The target is a cold-shock protein from Lacticaseibacillus. The site covered by this antibody Fv is made largely of loops, together with a few strand and helix residues, and it mixes charged side chains with hydrophobic ones.

Target sequence: MADGIIKWFNLDRGFGMITSADGADVFMPYSAVRDKALRYPQAGQRVHFEMMRSTHEFLEQDCGWRASRVLLANA

Starting antibody: VH: QVQLLESGAELARPGASVKLSCKASGYTFTSHYMQWVRQRPGQGLEWIGAIDPEDGKTRYSQKFKGKATLTADTSSSTASMQLSSLASEDSAVYYCARVRFAMDYWGQGTSVTVSS VL: DIQMTQSPSSLSASLGGKVTITCKANQDIANELAWYQHKPGKGPRLLIYYADRLGSGISSRFSGSGSGRDYSFSISNLEPEDAATYYCLQAFSYPFTFGGGTKLEIK

A model of the two together, with the target as the first chain:
């Protein structure tokens, strides 16, 4: 489990970005959001998340990593 | 209500081009990707490509590069697909679909028939 | 490209029964898997997205499950209107790819 903060999220497009504690950007697809408290993800929310290597380029941003399971921290 | 209204059936000769349209209503056109899918007679569904109407960026399946060209006109809320150098294997029903999480709203389909 | 193996290619089932259809990807697709219903002369209809989430306005008789490479889709309490062709679609990476489809007949 890594720690980070939601940088932004676009519900219409179904994805956002996490800034990890190390300062790296991690792609956050809505499919990775499994916590009911994150049904409407918002910038600034603290999260715990699992990562996997991204195996393909995403439409707007290329990241080496994507989140695979995201939970609200301190819930 | 979200609605995607596709253009009417096309009959074309080999070597011609056609432009299919998909007029969107009931949502903000630039907020969602638009995708295109086809079904040849007796075949399954095939993904063609996607366009972001906000900036016009596209992605294509390799099979359709050079065959299909996707565009979007924000002033008319219309996505379009041009099919070039038509051949008999391009005869199919072509669908547009809006994307939120998945292709949640689809057009009814446009039939394209290529015959000599 | 990611290959989706859908099975069976066709099946028949009785009214009120239950059917299950599977899709297997050739790599982990992280639940980026949707299920569609397609009837002749109509656009496809979204049933399930993200492997197990019900589409808007879709009956709870439809369900999905799975993870990693292996996914399942079920219809319970079959109705005559369920006769259709069903497809899975992976949306993990471009190009997106469909399974080969399953034609369901209701007898």

Binder residues are called heavy or light after their chain, and numbering runs sequentially along each chain rather than following an antibody scheme. Every structure and outcome here is a computed prediction, and none comes from a laboratory measurement.

## Trial 1: heavy 101

What happens with F to W at heavy position 101, where the CDR-H3 phenylalanine rests against target L11, G14 and Y30?

The variant comes out far behind in the prediction, so the starting design remains the running best. No reliable pose emerges. The larger ring may be hard to accommodate in the loop as it stands.

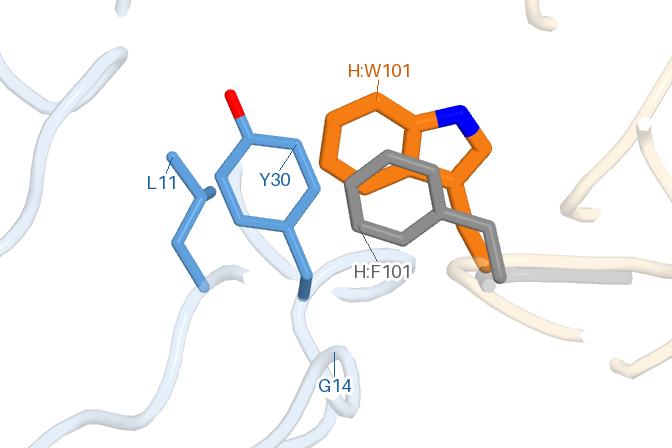
F to W at heavy position 101, with the old side chain in gray, the new one in orange, and target L11, G14 and Y30 in blue. Throughout, dashed lines are the polar contacts of just the one model drawn; the text follows the consensus of the predictions, so the two can differ.

## Trial 2: heavy 31

Heavy S31 in CDR-H1 only grazes target D12 and R13. How does S to T at this position fare?

It is expected to hurt badly and is dropped. Threonine keeps the hydroxyl and adds just a methyl group, but the complex can no longer be placed with confidence. The serine's faint contacts do not explain so large a loss.

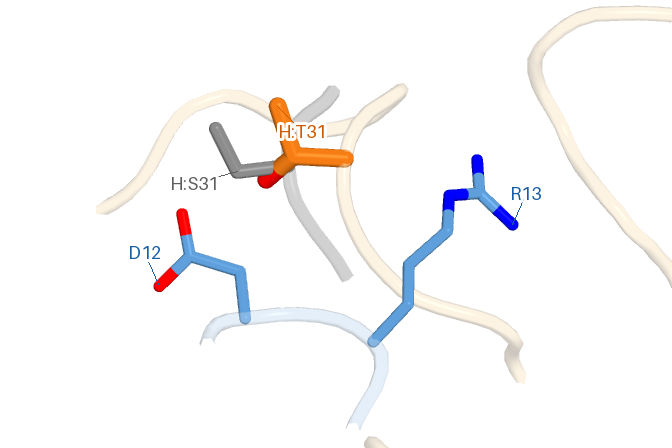
S to T at heavy position 31, beside target D12 and R13.

## Trial 3: heavy 31 and 55, light 30

What comes of combining S to E at heavy position 31, D to R at heavy 55 and A to V at light 30? The serine brushes target D12 and R13, the aspartate sits near the like-charged target E60, and the alanine lies against target M52.

The combination scores below the running best, with an uncertain pose. Arginine could in principle relieve the repulsion from target E60, but its effect cannot be separated from those of the other substitutions.

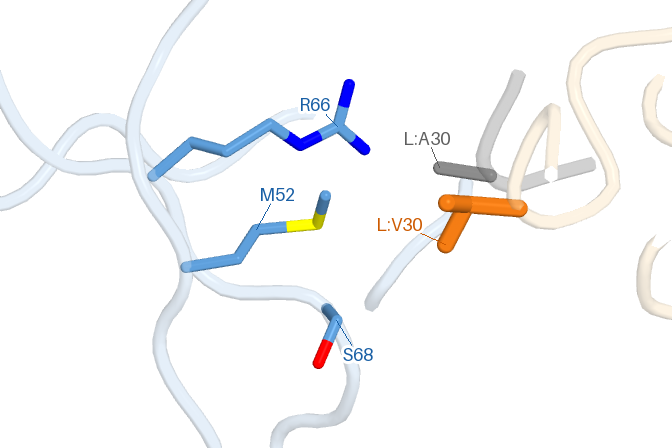
A to V at light position 30, with target M52, R66 and S68.

## Trial 4: light 32

Light E32 in CDR-L1 hydrogen-bonds to target S31 and forms a salt bridge with target R66. What does E to Y do here?

The substitution is predicted to be very harmful and yields no dependable structure. Tyrosine is neutral and bulky, so losing the charge that pairs with the arginine is a likely cause.

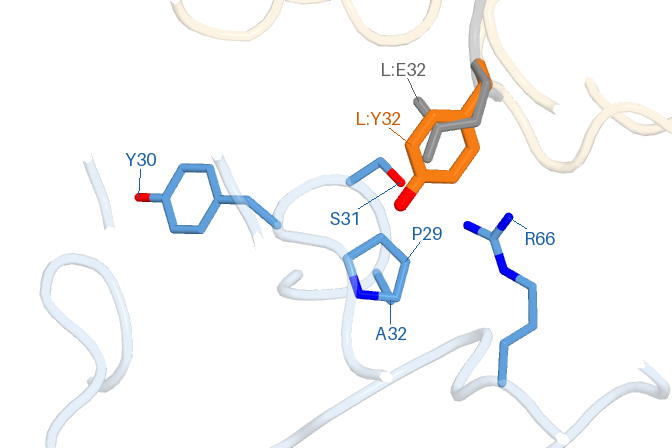
E to Y at light position 32, laid onto the earlier design's pose near target P29, S31 and R66.

## Trial 5: heavy 99, light 28 and 93

How does the design respond to V to Y at heavy position 99, D to G at light 28 and S to T at light 93? The valine skims target D12, the aspartate skims target M52, and the serine leans on target H56.

It falls far behind in the prediction. Without a trustworthy pose, the loss cannot be traced to any one substitution.

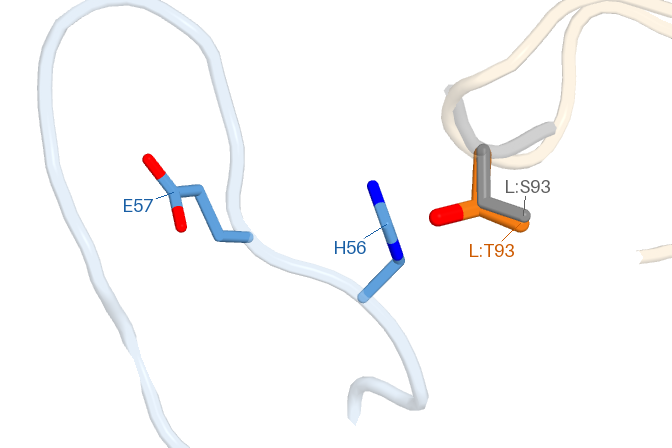
S to T at light position 93, overlaid on the earlier design's pose beside target H56 and E57.

## Trial 6: heavy 101

What about F to S at heavy position 101, replacing the ring that meets target L11, G14 and Y30?

This scores far below the running best, and the antibody's placement becomes unclear. A small polar side chain probably cannot cover the leucine and tyrosine surfaces as a ring does.

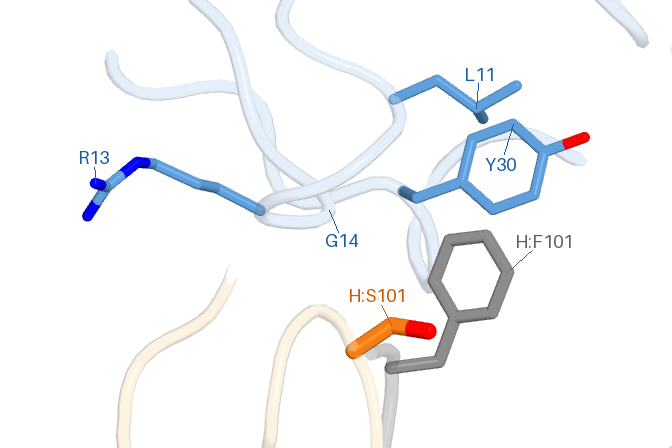
F to S at heavy position 101, laid onto the earlier design's pose with target L11, G14 and Y30.

## Trial 7: light 31

Light N31 in CDR-L1 makes only glancing contact with target R34. Does N to L at this position matter?

The variant comes out ahead in the prediction and becomes the running best, so light L31 is carried forward. The leucine lightly touches target S31 and R34. A nonpolar side chain may suit the hydrocarbon stem of that arginine, although contacts this faint are thin evidence.

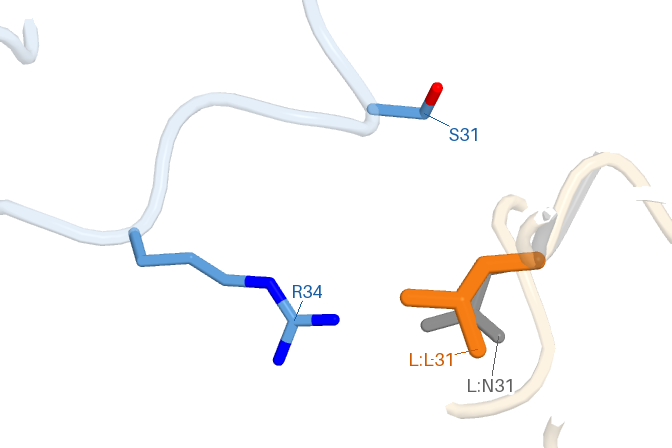
N to L at light position 31, near target S31 and R34.

## Trial 8: heavy 101

What follows from F to Y at heavy position 101, which adds a hydroxyl to the ring lying on target L11, G14 and Y30?

It is expected to hurt a great deal, and no convincing pose is found. One possibility is that the hydroxyl would be buried without a hydrogen-bonding partner.

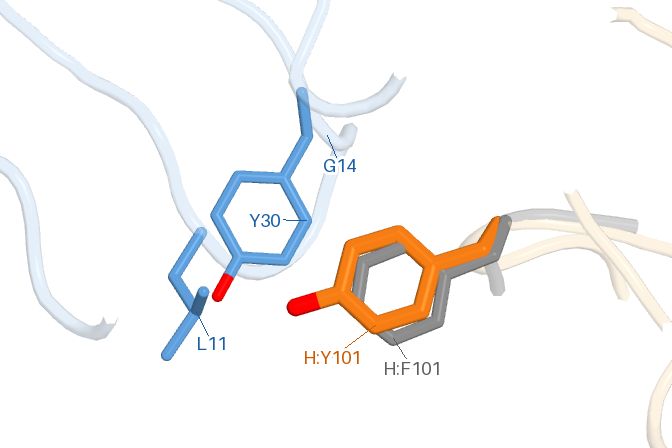
F to Y at heavy position 101, among target L11, G14 and Y30.

## Trial 9: light 32 and 92

How do E to Q at light position 32 and F to W at light 92 fare together? The glutamate bonds with target S31 and R66, while the CDR-L3 phenylalanine presses against target M52 and R66.

The pair scores far below the running best and leaves the pose unresolved. Glutamine keeps the shape of glutamate without its charge, and tryptophan needs more room than phenylalanine. Either could upset the fit around target R66.

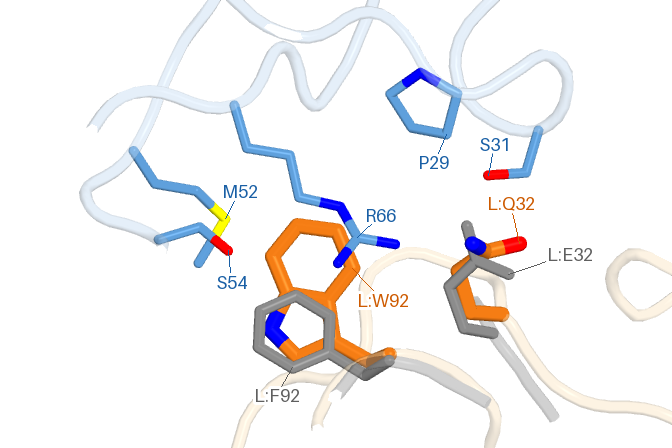
F to W at light position 92 and E to Q at light 32, with target S31, M52 and R66.

## Trial 10: heavy 101, light 30

Heavy F101 covers target L11, G14 and Y30, and light A30 meets target M52. What is the effect of F to G at the first position with A to Y at the second?

Together they are predicted to be severely harmful, and no reliable complex results. Removing the heavy-chain ring probably contributes, given the earlier serine result, but the tyrosine's share is unknown.

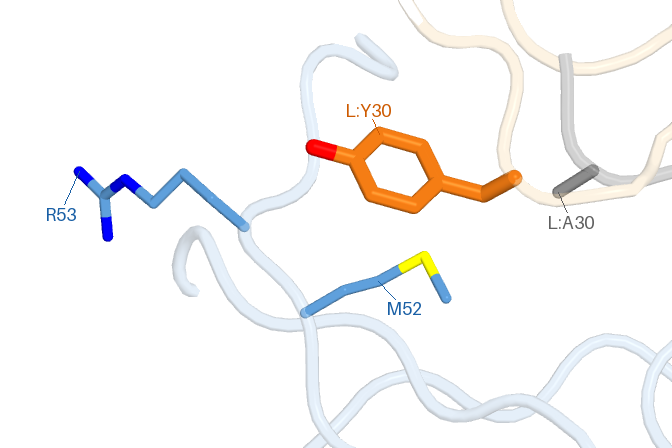
A to Y at light position 30, beside target M52 and R53.

## Trial 11: heavy 59, light 32

What if R to Y at heavy position 59 accompanies E to M at light 32? The CDR-H2 arginine lies against target E57, forming a salt bridge and a hydrogen bond to its backbone. The glutamate engages target S31 and R66.

The prediction puts this variant far behind, with its pose in doubt. Each substitution removes a salt bridge. The loss fits the other replacements of light E32, so it says little about heavy Y59 alone.

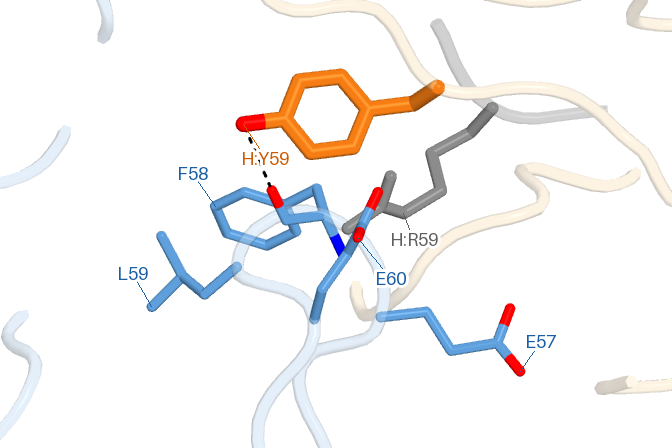
R to Y at heavy position 59, along target E57, F58, L59 and E60.

## Trial 12: light 28, 53 and 94

What results from D to S at light position 28, R to I at light 53 and Y to F at light 94? The aspartate grazes target M52, the arginine hydrogen-bonds to the backbone of target V33, and the tyrosine rests on target E57 and F58.

The set is expected to hurt greatly. Light F94 keeps the tyrosine's packing, but light S28 and I53 make no lasting contact with the target. The lost backbone hydrogen bond is a plausible cause, though it is not isolated here.

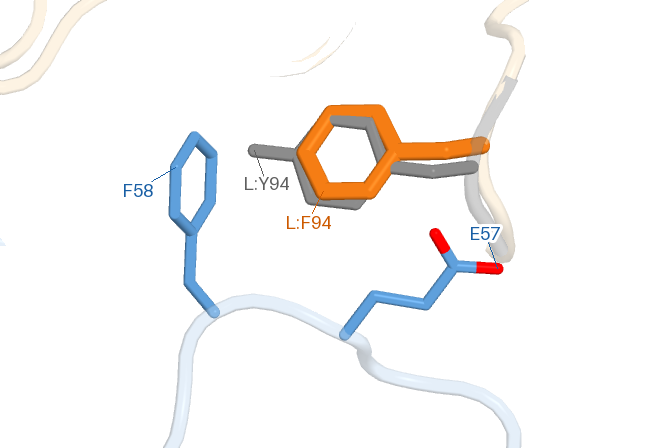
Y to F at light position 94, with target E57 and F58.

## Trial 13: heavy 100

In the running best, heavy R100 of CDR-H3 just reaches target L11 and D12. How does R to K compare?

It is predicted to be helpful, and heavy K100 joins light L31 in the running best. The lysine keeps a positive charge near target D12 but hardly touches it. Its slimmer tip may fit more easily, though the contacts do not explain the gain.

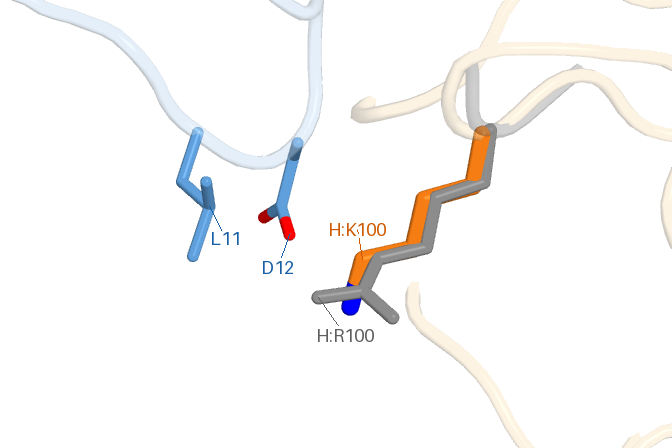
R to K at heavy position 100, near target L11 and D12.

## Trial 14: light 91

Light A91 in CDR-L3 has no persistent contact with the target. What does A to G change?

The substitution is predicted to be harmless, scoring about level with the running best, and it is not kept. Glycine makes no lasting contact either, which suggests that the methyl group matters little to the interface.

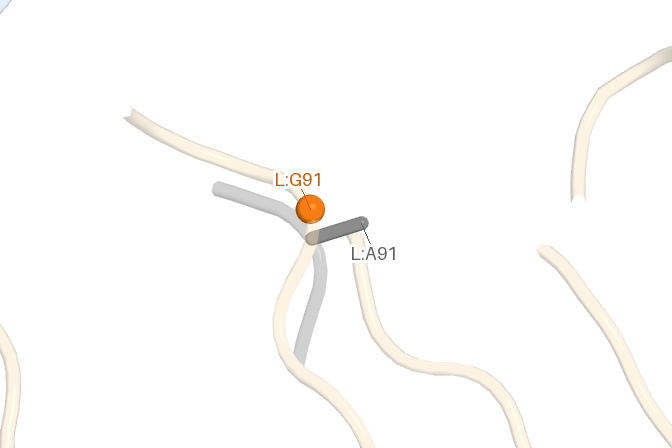
A to G at light position 91, with no target residue close enough to be drawn.

## Trial 15: light 31

Light L31 now lies against target R34. What happens with L to H at this position?

The variant scores far below the running best, so leucine stays. Histidine still packs against target R34, and heavy K100 even gains a salt bridge with target D12, so the contacts do not account for the drop. Since leucine outscores both asparagine and histidine, the position may prefer an aliphatic side chain.

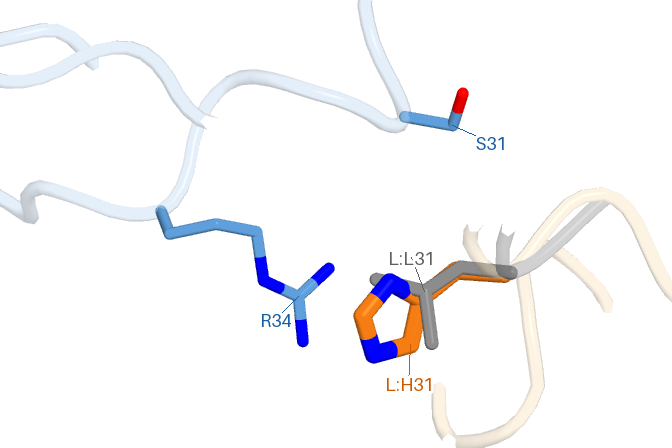
L to H at light position 31, beside target S31 and R34.

## Trial 16: heavy 32 and 99, light 94

How do H to Y at heavy position 32, V to T at heavy 99 and Y to D at light 94 fare? The histidine sits against target D12 and hydrogen-bonds to its backbone, the valine brushes the same residue, and the tyrosine packs with target F58.

They come out far behind in the prediction. Heavy Y32 still packs and hydrogen-bonds with target D12, though no longer to its backbone. Heavy T99 only grazes that residue, and heavy S31 loses its packing there. Light D94 gives up the aromatic contact and puts a negative charge near target E57. That repulsion is a likely cost, but the heavy-chain substitutions may contribute too.

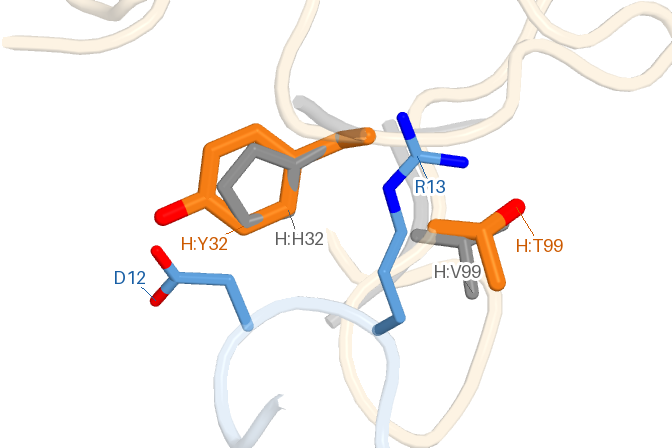
H to Y at heavy position 32 and V to T at heavy 99, with target D12 and R13.

## Trial 17: heavy 33, 54 and 59

What comes of Y to F at heavy position 33, E to K at heavy 54 and R to Y at heavy 59? The tyrosine lies against target R13 and F58, and the glutamate forms a salt bridge with target R13. The arginine hydrogen-bonds to the backbone of target E57 and leans on target F58.

The combination scores above the running best, and all three substitutions are carried forward. Heavy F33 packs against target F58, heavy Y59 covers target E57 and F58, and heavy K54 only skims target R13. Aromatic packing around target F58 may outweigh the lost salt bridge and hydrogen bond, but no single substitution can take the credit.

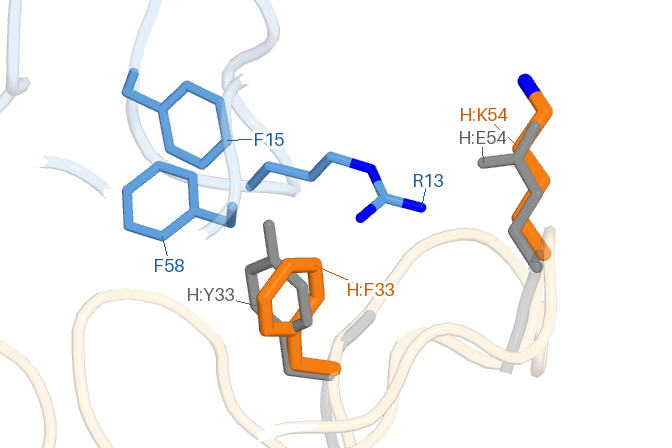
Y to F at heavy position 33 and E to K at heavy 54, with target R13, F15 and F58.

## Trial 18: heavy 99 and 101

Heavy V99 grazes target D12, and heavy F101 rests on target L11, G14 and Y30. What does V to K at position 99 do together with F to W at position 101?

The pair comes out ahead in the prediction and is kept. Heavy W101 packs against target L11 and Y30 and hydrogen-bonds to the leucine's backbone, which a phenylalanine ring cannot do. Heavy K99 makes no lasting target contact. Nearby, heavy K100 settles against target D12, and heavy S31 trades its packing on that residue for a backbone hydrogen bond to target R13.

The same tryptophan scores far below the starting design in trial 1, so its value appears to depend on its surroundings. Heavy K99 or the substitutions already kept may let the loop seat the larger ring.

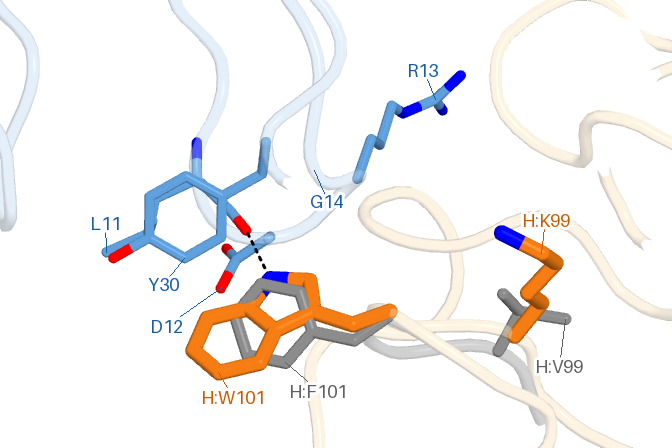
F to W at heavy position 101 and V to K at heavy 99, with target L11, D12, R13 and Y30.

## The overall best and what the predictions favor

The design from trial 18 is the overall best, scoring far above the start with a confidently predicted interface. It carries light L31 and heavy F33, K54, Y59, K99, K100 and W101.

Final antibody: VH: QVQLLESGAELARPGASVKLSCKASGYTFTSHFMQWVRQRPGQGLEWIGAIDPKDGKTYYSQKFKGKATLTADTSSSTASMQLSSLASEDSAVYYCARKKWAMDYWGQGTSVTVSS VL: DIQMTQSPSSLSASLGGKVTITCKANQDIALELAWYQHKPGKGPRLLIYYADRLGSGISSRFSGSGSGRDYSFSISNLEPEDAATYYCLQAFSYPFTFGGGTKLEIK

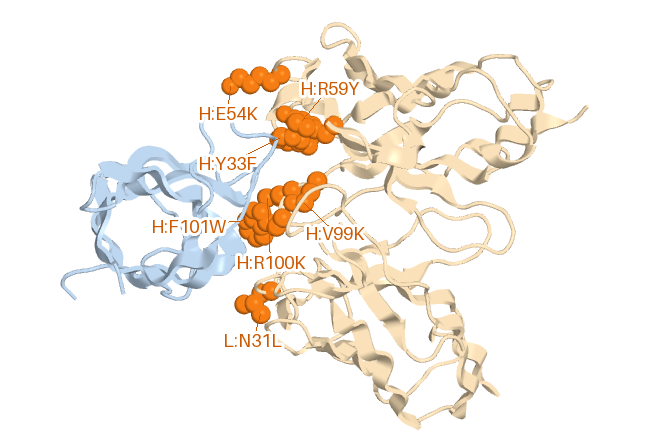
The whole final complex, with the target in pale blue, the binder in pale orange and the side chains that differ from the start as orange spheres.

On the heavy chain, the predictions favor a large, mostly nonpolar ring at position 101 against target L11 and Y30. Phenylalanine serves, while tryptophan is favored only in the later design that includes heavy K99. Aromatic side chains at heavy 33, heavy 59 and light 94 gather around target F58. Target D12 and R13 are held by heavy H32, the backbone of heavy T30 and S31, and a salt bridge from heavy D52, with lysine preferred to arginine at heavy 100. Heavy K57 pairs with target E60, although no trial tests it.

On the light chain, the predictions favor glutamate at position 32 facing target S31 and R66, since every variant that replaces it falls far behind. They also prefer leucine at light 31 near target R34. The best design keeps light A30 and F92 against target M52, and light Y50 against target Y30 and S31.

The predictions argue against a small or hydroxyl-bearing side chain at heavy 101, threonine at heavy 31, histidine at light 31 and loss of the charge at light 32. With less certainty, they also disfavor an acidic residue at light 94 beside target E57.